Mutations in an antibody Fv designed against a ParB-like nuclease family protein

The target was a bacterial ParB-like nuclease family protein, or possibly one domain of it. The site consisted mostly of loops, with adjoining strand and helix residues.

Target sequence: MRKQYHLRSSLRGLLAWDVHRLIALTETQALPHVSIPLSSIRELDECFWFQDENSPPTCRAIAEHAKLIAETDLAYPLILSSDGRVMDGMHRVAKALMLGREHITAVQFTADPEPDYIGVPEDKLPY

Starting Fv: VH: EVQLVQSGAEVKKPGSSVKVSCKASGYNATSYPMSWVRQAPGQGLEWMGEIMAVLDEIYYAQKFQGRVTITADESTSTAYMELSSLRSEDTAVYYCARVDTGGGGTLEYWGQGTLVTVSS VL: NFMLTQPHSVSESPGKTVTISCTRSSGSIGSNDVQWYQQRPGSAPTTVIYRNKKRPSGVPDRFSGSIDSSSNSASLTISGLKTEDEADYYCQSVDNSAISAVFGGGTKLTVL

Co-folded model of the target and the binder:
């Protein structure tokens, strides 16, 4: 689990959720596991990992992501926001796609939890 | 799949109020921030305010502070914008728009617009 | 609080390239993402560029966006102009200190 934050823009600046907290909340709320089609996952067709000039899709970066894809476990559900965005599990989505699956297991918040940080630049977030 | 359907056109007298509804389908209106934007005839887009359900906050452009009230109802998946003390310069098309916070705050889906005409 | 300034109008011939500027009056243009909307007469706006340079699905690759820190501006570039590109174009960003969305004044593109 290398990525620790789910990030969103807002009028108040960057919203950040600690992924470990999101996992705990999905378990505490006992969110039902649902099967969703890969075709519904918008991030598959977006530059999810390579969003700016500081994150170019170099051969090294692609190999590093491929390693994470190979190591991930499809037994763990994706975490989806109330709007269907991937908050955790994008390497699992990629793995399911590479294996030729049409569906993947997810849990989805009915209402998104409060961010852990608001207006803190990404490079200032605690690790 | 995602649609924002607004209430119909209205004709109002100066000094009255208008309340425009925006029903979201394909998702619940409280799941994303919802912005309200207006456009006077022949003029540009003007941001009025936004309800930010994730933060449980509502923000208004300074120009409209005190005259605008933005609300949302989770049970009906409907957002509302009410503008009071109407003047002739409030004649405009009023839009609701869903904010994509994963897309840098873009207004990704727009309602069809509601024409409000203020005339004596 | 900052403003976004656009030219009122631009025109160019079919097949040519046009660039529409969006200049931020204070603070850095790079502080927040810039979006670009196209609005045809009688219609709601639609997104043509988000997050400075990204295209939504269905937007032709002849639309591109860029940021220039030296002029403190964003630009929308439309190459291979078609008559269907004739529309109003708006840039938009966020002012975190004022907690508000900010639109440029809009640019009318005429394709002659």
């Amino acid at each position: 689990m290398r990525k620790q934050y789910h990030l969103r823009s807002s009028l108040r600046g960057l919203l950040a959720w600690d992924v470990h907290r999101l996992i705990a909340l999905t378990e505490t709320q006992a969110l039902p596991h649902v099967s969703i089609p890969l075709s519904s996952i918008r991030e598959l067709d977006e530059c999810f990992w390579f969003q700016d000039e500081n994150s170019p899709p170099t051969c090294r970066a692609i190999a590093e992501h491929a390693k994470l894809i190979a190591e991930t476990d499809l037994a763990y559900p994706l975490i989806l926001s109330s709007d269907g965005r991937v908050m955790d599990g994008m390497h699992r989505v990629a793995k399911a796609l590479m294996l030729g699956r049409e569906h993947i297991t997810a849990v989805q918040f009915t209402a998104d939890p409060e961010p852990d940080y608001i207006g803190v630049p990404e490079d200032k977030l605690p690790y | 799949e995602v649609q924002l359907v607004q209430s119909g056109a209205e004709v109002k007298k100066p000094g009255s109020s208008v309340k425009v509804s925006c029903k979201a389908s394909g998702y619940n209106a409280t799941s994303y921030p919802m912005s309200w934007v207006r456009q006077a005839p022949g003029q540009g887009l003007e941001w009025m305010g936004e309800i930010m359900a994730v933060l449980d906050e509502i923000y208004y452009a300074q120009k409209f502070q005190g005259r605008v009230t933005i609300t949302a109802d989770e049970s009906t998946s409907t957002a509302y914008m009410e503008l009071s003390s109407l003047r002739s310069e409030d004649t405009a098309v009023y839009y609701c728009a869903r904010v994509d916070t994963g897309g840098g705050g873009t207004l990704e889906y727009w309602g069809q617009g509601t024409l409000v005409t203020v005339s004596s | 609080n900052f403003m976004l300034t656009q030219p009122h109008s631009v025109s160019e011939s079919p097949g040519k390239t046009v660039t529409i500027s969006c200049t931020r009056s204070s603070g850095s243009i790079g502080s927040n993402d810039v979006q670009w909307y196209q609005q045809r007469p009688g219609s709601a706006p639609t997104t043509v560029i988000y997050r400075n340079k990204k295209r939504p699905s269905g937007v032709p690759d002849r639309f591109s966006g860029s940021i220039d820190s030296s002029s403190n501006s964003a630009s929308l570039t439309i190459s291979g102009l078609k008559t269907e590109d004739e529309a109003d174009y708006y840039c938009q960003s966020v002012d975190n200190s004022a907690i508000s969305a900010v639109f440029g004044g809009g640019t009318k593109l005429t394709v002659l």

All structures and binding effects described here were predicted by computation, and none was measured. Antibody residues are marked HC (heavy chain) or LC (light chain), and unmarked residues belong to the target. Numbering is sequential along each chain. Each variant was made from, and compared with, the best design up to that point, called the parent.

LC Asp33Pro, in CDR-L1, was predicted to be advantageous and was carried forward. Both side chains only grazed Ser9, so direct contact did not explain the gain. Elsewhere, hydrogen bonds formed from HC Asn28 to the Thr110 backbone and from HC Ser31 to Ser82, while HC Glu57 stopped packing against Arg12, suggesting a small shift in how the Fv sat.

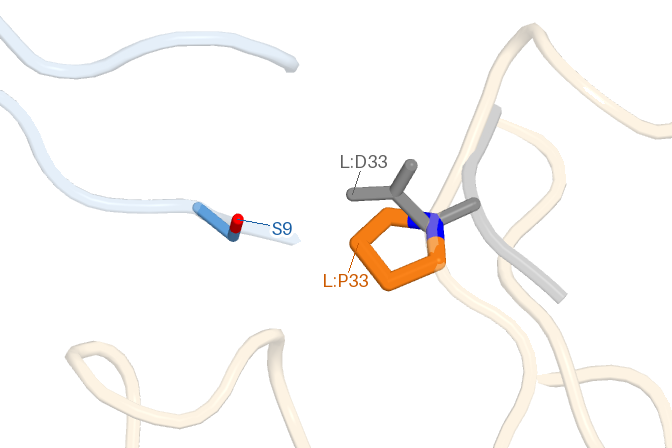
LC Asp33Pro beside Ser9, with the old side chain in gray, the new one in orange and the target in blue. In every panel, a dashed line is a polar contact in that particular model; a bond that most other predictions lack is treated as absent in the text.

Combining HC Tyr32Arg in CDR-H1 with HC Gly103Tyr in CDR-H3 was predicted to be severely damaging, and no reliable complex emerged. In the parent, HC Tyr32 lay against Asp83 and hydrogen-bonded to its backbone, while HC Gly103 brushed Arg85. Either losing the aromatic contact or crowding the glycine position could have been responsible.

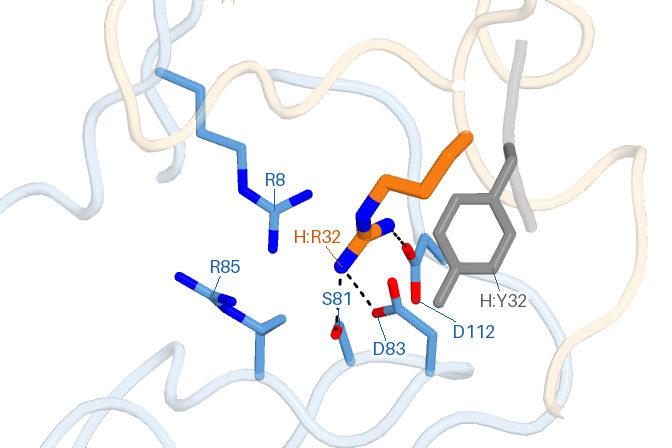
HC Tyr32Arg with Arg8, Asp83, Arg85 and Asp112.

HC Met52Ile with LC Ala101Ser was also predicted to be highly damaging. The CDR-H2 methionine had rested against Leu11, which the CDR-L3 alanine touched lightly. The variant could not be placed with confidence, and the old contacts did not explain so large an effect.

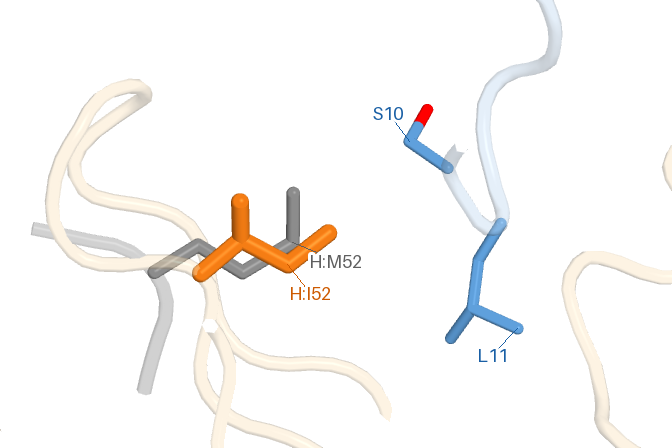
HC Met52Ile near Ser10 and Leu11.

The single mutation LC Asn96Asp, in CDR-L3, was predicted to be strongly damaging, leaving the binding mode uncertain. The asparagine had hydrogen-bonded to the backbone of Ser10 and Leu11. Aspartate has nearly the same shape but is charged and lacks the amide hydrogens, so this loop probably needed a neutral hydrogen-bond donor.

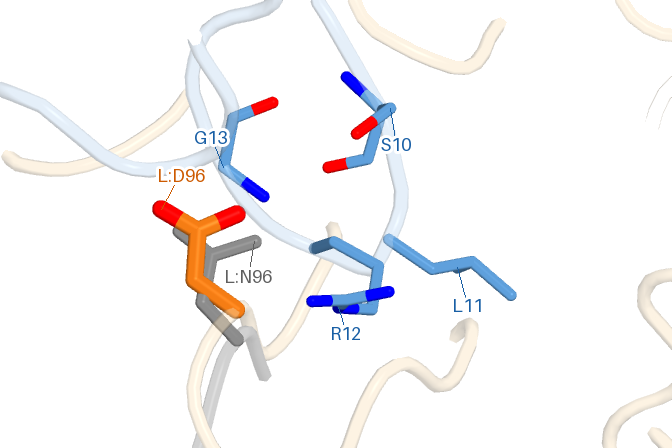
LC Asn96Asp laid onto the parent's pose, beside Ser10, Leu11, Arg12 and Gly13.

In CDR-H1, HC Ser31Val was predicted to be damaging. Serine had hydrogen-bonded to Ser82 and fitted against Ser82 and Asp83, whereas valine, which has no hydroxyl, made only glancing contact. The bond from HC Asn28 to the Thr110 backbone also disappeared. A small polar side chain appeared to suit this polar loop better.

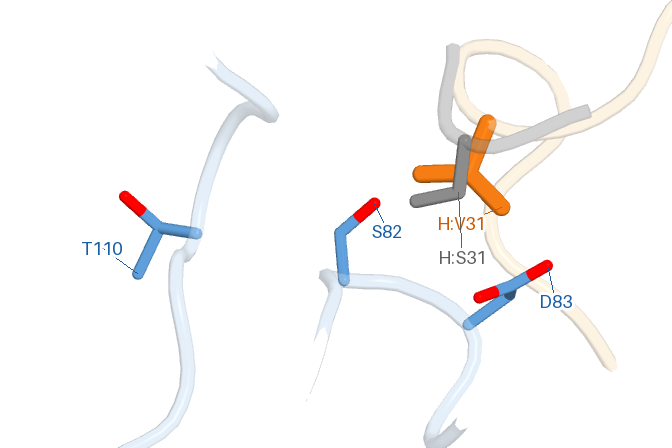
HC Ser31Val with Ser82, Asp83 and Thr110.

A variant carrying HC Ser31Arg and HC Leu55Asp was likewise predicted to be damaging. Arginine packed against Ser82 and bonded to its backbone, but contact with Asp83 was lost, as was the bond from HC Asn28 to Thr110. In CDR-H2, leucine had offered Pro115 a nonpolar surface, while aspartate found no lasting partner. Either mutation could have contributed.

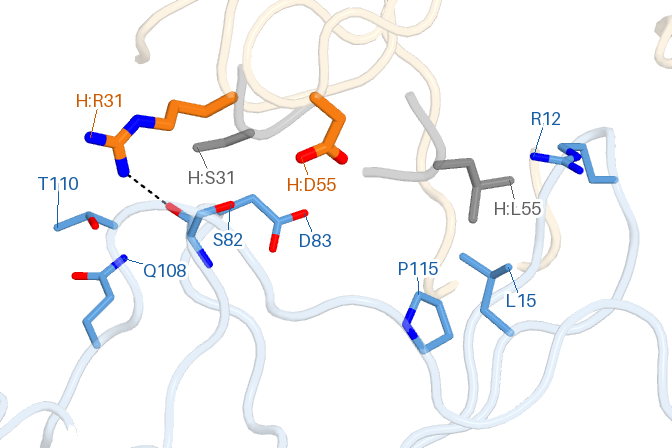
HC Ser31Arg and HC Leu55Asp with Arg12, Leu15, Ser82, Asp83 and Pro115.

Together, HC Val54Tyr and LC Tyr50Phe were predicted to be severely damaging. The CDR-H2 valine had skimmed Trp17 and Asp112 through Glu114, and the LC framework tyrosine had just reached Glu46. Added bulk at the former or the missing hydroxyl at the latter may have mattered, but the variant gave no dependable structure.

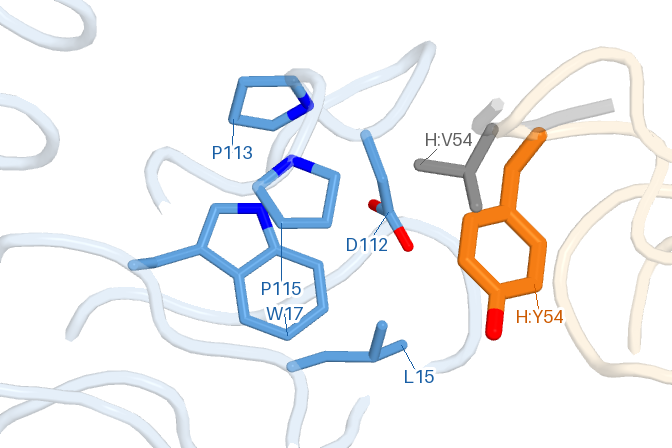
HC Val54Tyr with Leu15, Trp17, Asp112, Pro113 and Pro115.

LC Ala101Trp was predicted to be damaging. The indole packed against Ser10 and Leu11, where alanine had scarcely reached Leu11, but the salt bridge between HC Asp100 and Arg42 was lost. The large ring may have gained local contact by displacing the Fv elsewhere.

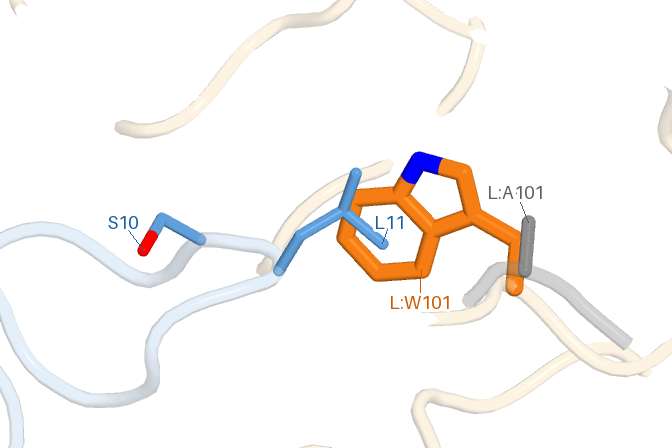
LC Ala101Trp beside Ser10 and Leu11.

Pairing HC Ser31Gln with LC Ser100Phe was predicted to be highly damaging and left the complex poorly defined. HC Ser31 had bonded to Ser82, and LC Ser100 in CDR-L3 had sat at the edge of Leu11. Both replacements were larger, and either may have fitted badly.

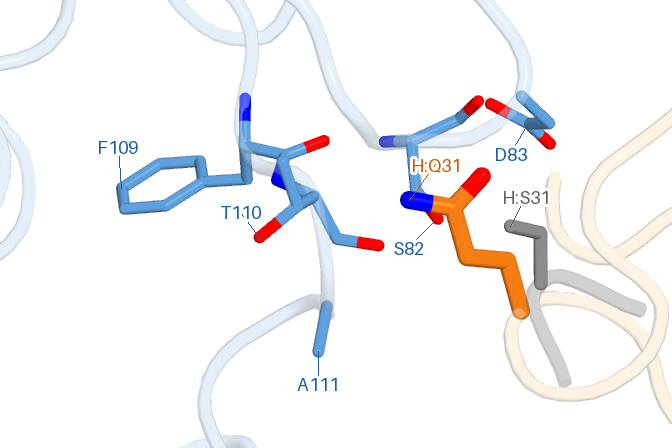
HC Ser31Gln laid onto the parent's pose, near Ser82, Asp83 and Thr110.

When HC Ser31Val was joined by HC Glu108Gln, the predicted effect was severely damaging, with no reliable placement of the Fv. The valine alone had cost less in the same parent. The additional harm therefore probably came from neutralizing HC Glu108, the CDR-H3 residue that had formed a salt bridge with Arg42.

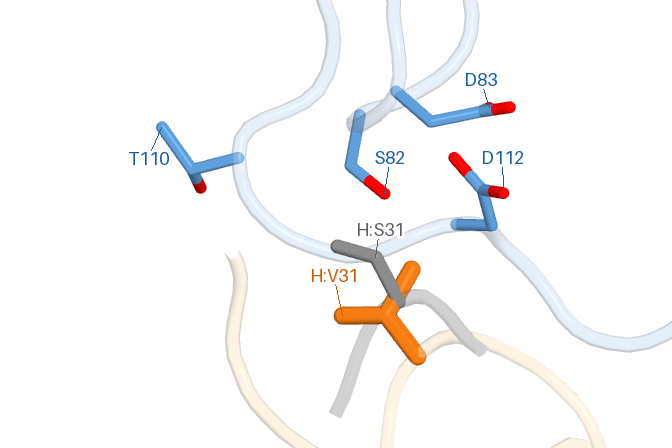
HC Ser31Val with Ser82, Asp83, Thr110 and Asp112.

HC Glu50Thr plus LC Asn96Ile was predicted to be strongly damaging, and its binding mode was unresolved. The CDR-H2 glutamate had packed against Leu11. Isoleucine could not reproduce the asparagine's hydrogen bonds to the Ser10 and Leu11 backbone, consistent with LC Asn96Asp, although the shorter threonine may also have contributed.

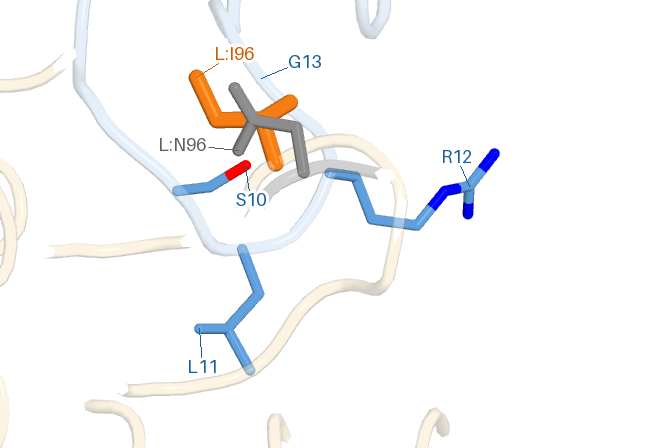
LC Asn96Ile laid onto the parent's pose, beside Ser10 through Gly13.

The adjacent CDR-L2 mutations LC Lys53Arg and LC Lys54Val were predicted to be highly advantageous, and both entered the parent. LC Lys53 had lacked a steady partner, and LC Lys54 had only brushed Cys47. Arginine now lightly touched Cys47, Phe50 and Gln51, while the valine and LC Tyr50 both packed against Glu46. A closer fit to this target loop plausibly explained the gain, though neither mutation was tried alone.

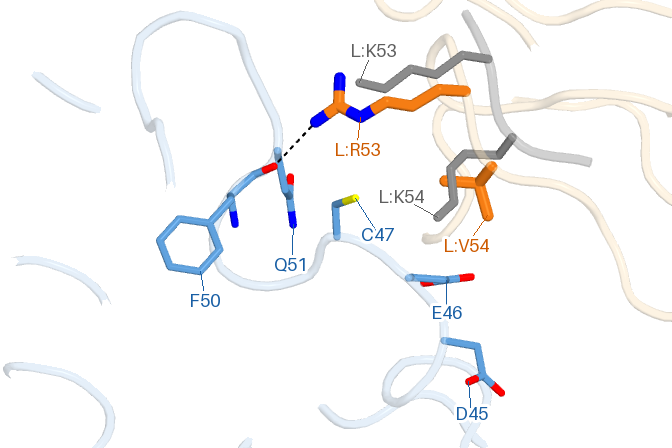
LC Lys54Val and LC Lys53Arg with Glu46, Cys47, Phe50 and Gln51.

On this parent, HC Glu50Trp with HC Gly102Ser was predicted to be severely damaging and yielded no trustworthy complex. The glutamate had lain against Leu11, and the CDR-H3 glycine had grazed Arg8 and Arg85. Tryptophan may have crowded Leu11, or serine may have restricted the glycine-rich loop.

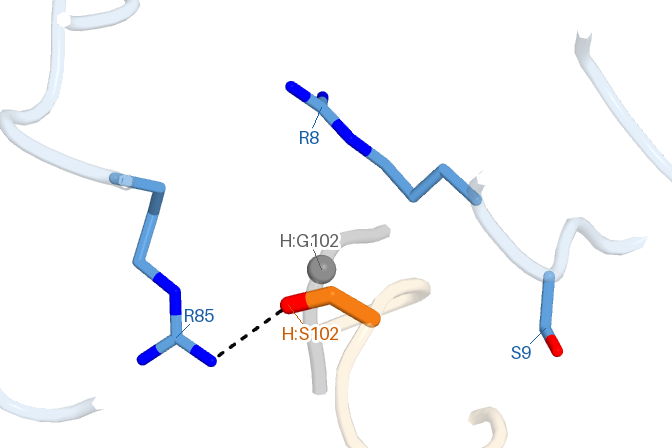
HC Gly102Ser near Arg8, Ser9 and Arg85.

HC Met52Asp and LC Arg51Phe were jointly predicted to be advantageous and were retained. The methionine by then made only marginal contact with Ser10, and aspartate made none that persisted. In CDR-L2, phenylalanine kept the arginine's packing against Gln51 without its hydrogen bond. Elsewhere, HC Ser31 gained packing against Ser82 and Asp83, and the HC Gly102 backbone bonded to Arg85, while HC Leu55 and HC Thr101 lost packing against Ile118 and Arg8, respectively. The benefit may thus have been indirect and could not be assigned to either mutation.

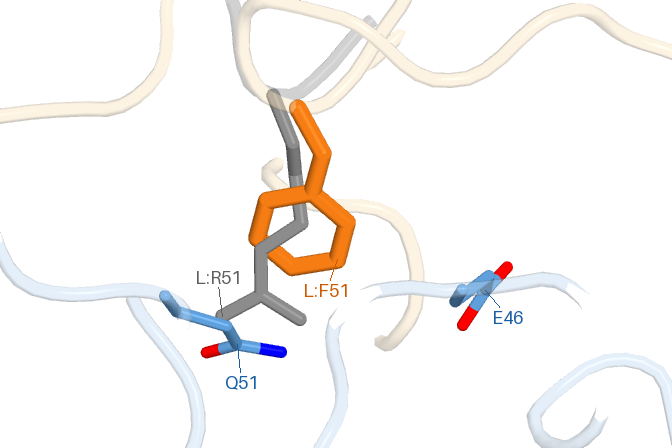
LC Arg51Phe beside Glu46 and Gln51.

Introducing HC Tyr59Asn with HC Thr101Leu was predicted to be damaging. In CDR-H2, aromatic packing against Leu11 and Arg12 gave way to a hydrogen bond with Arg12. In CDR-H3, a hydrogen bond to Arg8 gave way to packing against Arg8 and Ser10. HC Ser31 also lost its hold on Ser82 and Asp83, and new contacts from HC Tyr32 to Ser82 and LC Ile99 to Arg12 apparently did not compensate.

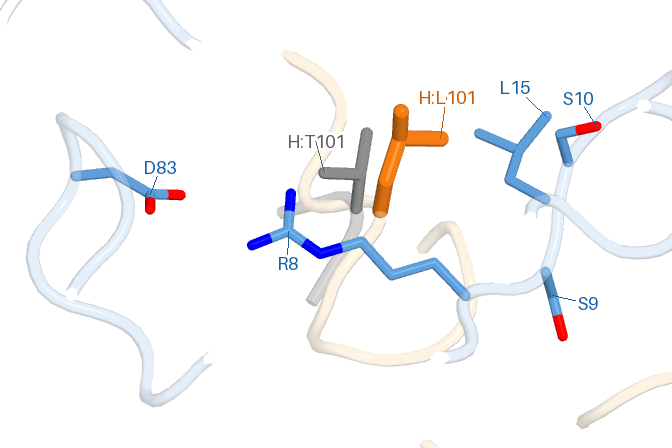
HC Thr101Leu with Arg8, Ser9, Ser10, Leu15 and Asp83.

The CDR-H3 pair HC Asp100Gln and HC Gly103Gln was predicted to be strongly damaging, and the Fv could not be positioned reliably. Although close to the like-charged Asp83, the aspartate had formed salt bridges with Arg42 and Arg85. Losing its charge was a likely cause, but added bulk at the glycine beside Arg85 could not be excluded.

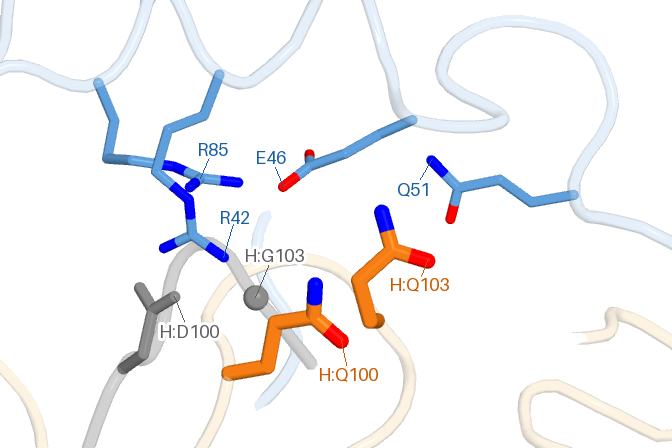
HC Asp100Gln and HC Gly103Gln with Arg42, Glu46, Gln51 and Arg85.

The best design overall carried HC Met52Asp, LC Asp33Pro, LC Arg51Phe, LC Lys53Arg and LC Lys54Val. It was predicted to be far better than the starting Fv, with a confidently modelled interface.

Final Fv: VH: EVQLVQSGAEVKKPGSSVKVSCKASGYNATSYPMSWVRQAPGQGLEWMGEIDAVLDEIYYAQKFQGRVTITADESTSTAYMELSSLRSEDTAVYYCARVDTGGGGTLEYWGQGTLVTVSS VL: NFMLTQPHSVSESPGKTVTISCTRSSGSIGSNPVQWYQQRPGSAPTTVIYFNRVRPSGVPDRFSGSIDSSSNSASLTISGLKTEDEADYYCQSVDNSAISAVFGGGTKLTVL

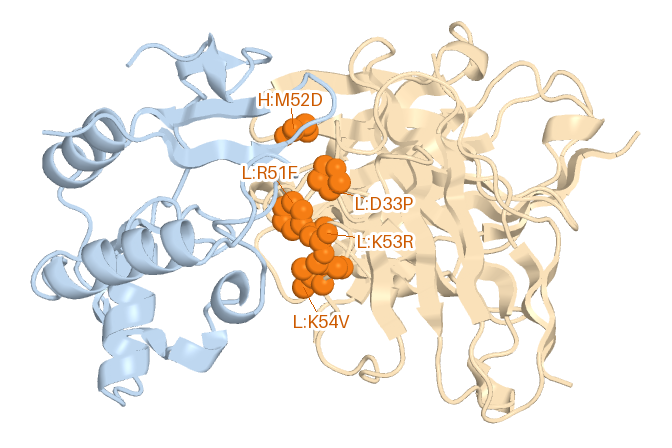
The final complex, with the target in pale blue, the Fv in pale orange and side chains that differ from the start as orange spheres.

For this target, the predictions favored acidic side chains at HC positions 100 and 108, facing Arg42 and, for the former, Arg85. They favored a small hydroxyl side chain at HC 31, beside HC Tyr32, against Ser82 and Asp83, and an amide at LC 96 for the Ser10 and Leu11 backbone. Leu11 was surrounded by HC Trp47, HC Glu50, HC Tyr59, LC Val94 and LC Ile99, and proline was preferred to aspartate at LC 33, beside Ser9. Evidence from paired mutations alone supported leucine at HC 55 against Pro115, threonine at HC 101 for Arg8, and phenylalanine, arginine and valine at LC 51, 53 and 54 against Gln51, Cys47 and Glu46. The predictions argued against neutralizing the CDR-H3 acids, enlarging HC Ser31, replacing LC Asn96 or placing a bulky ring at LC 101 and, less certainly, against adding side chains at HC Gly102 and HC Gly103.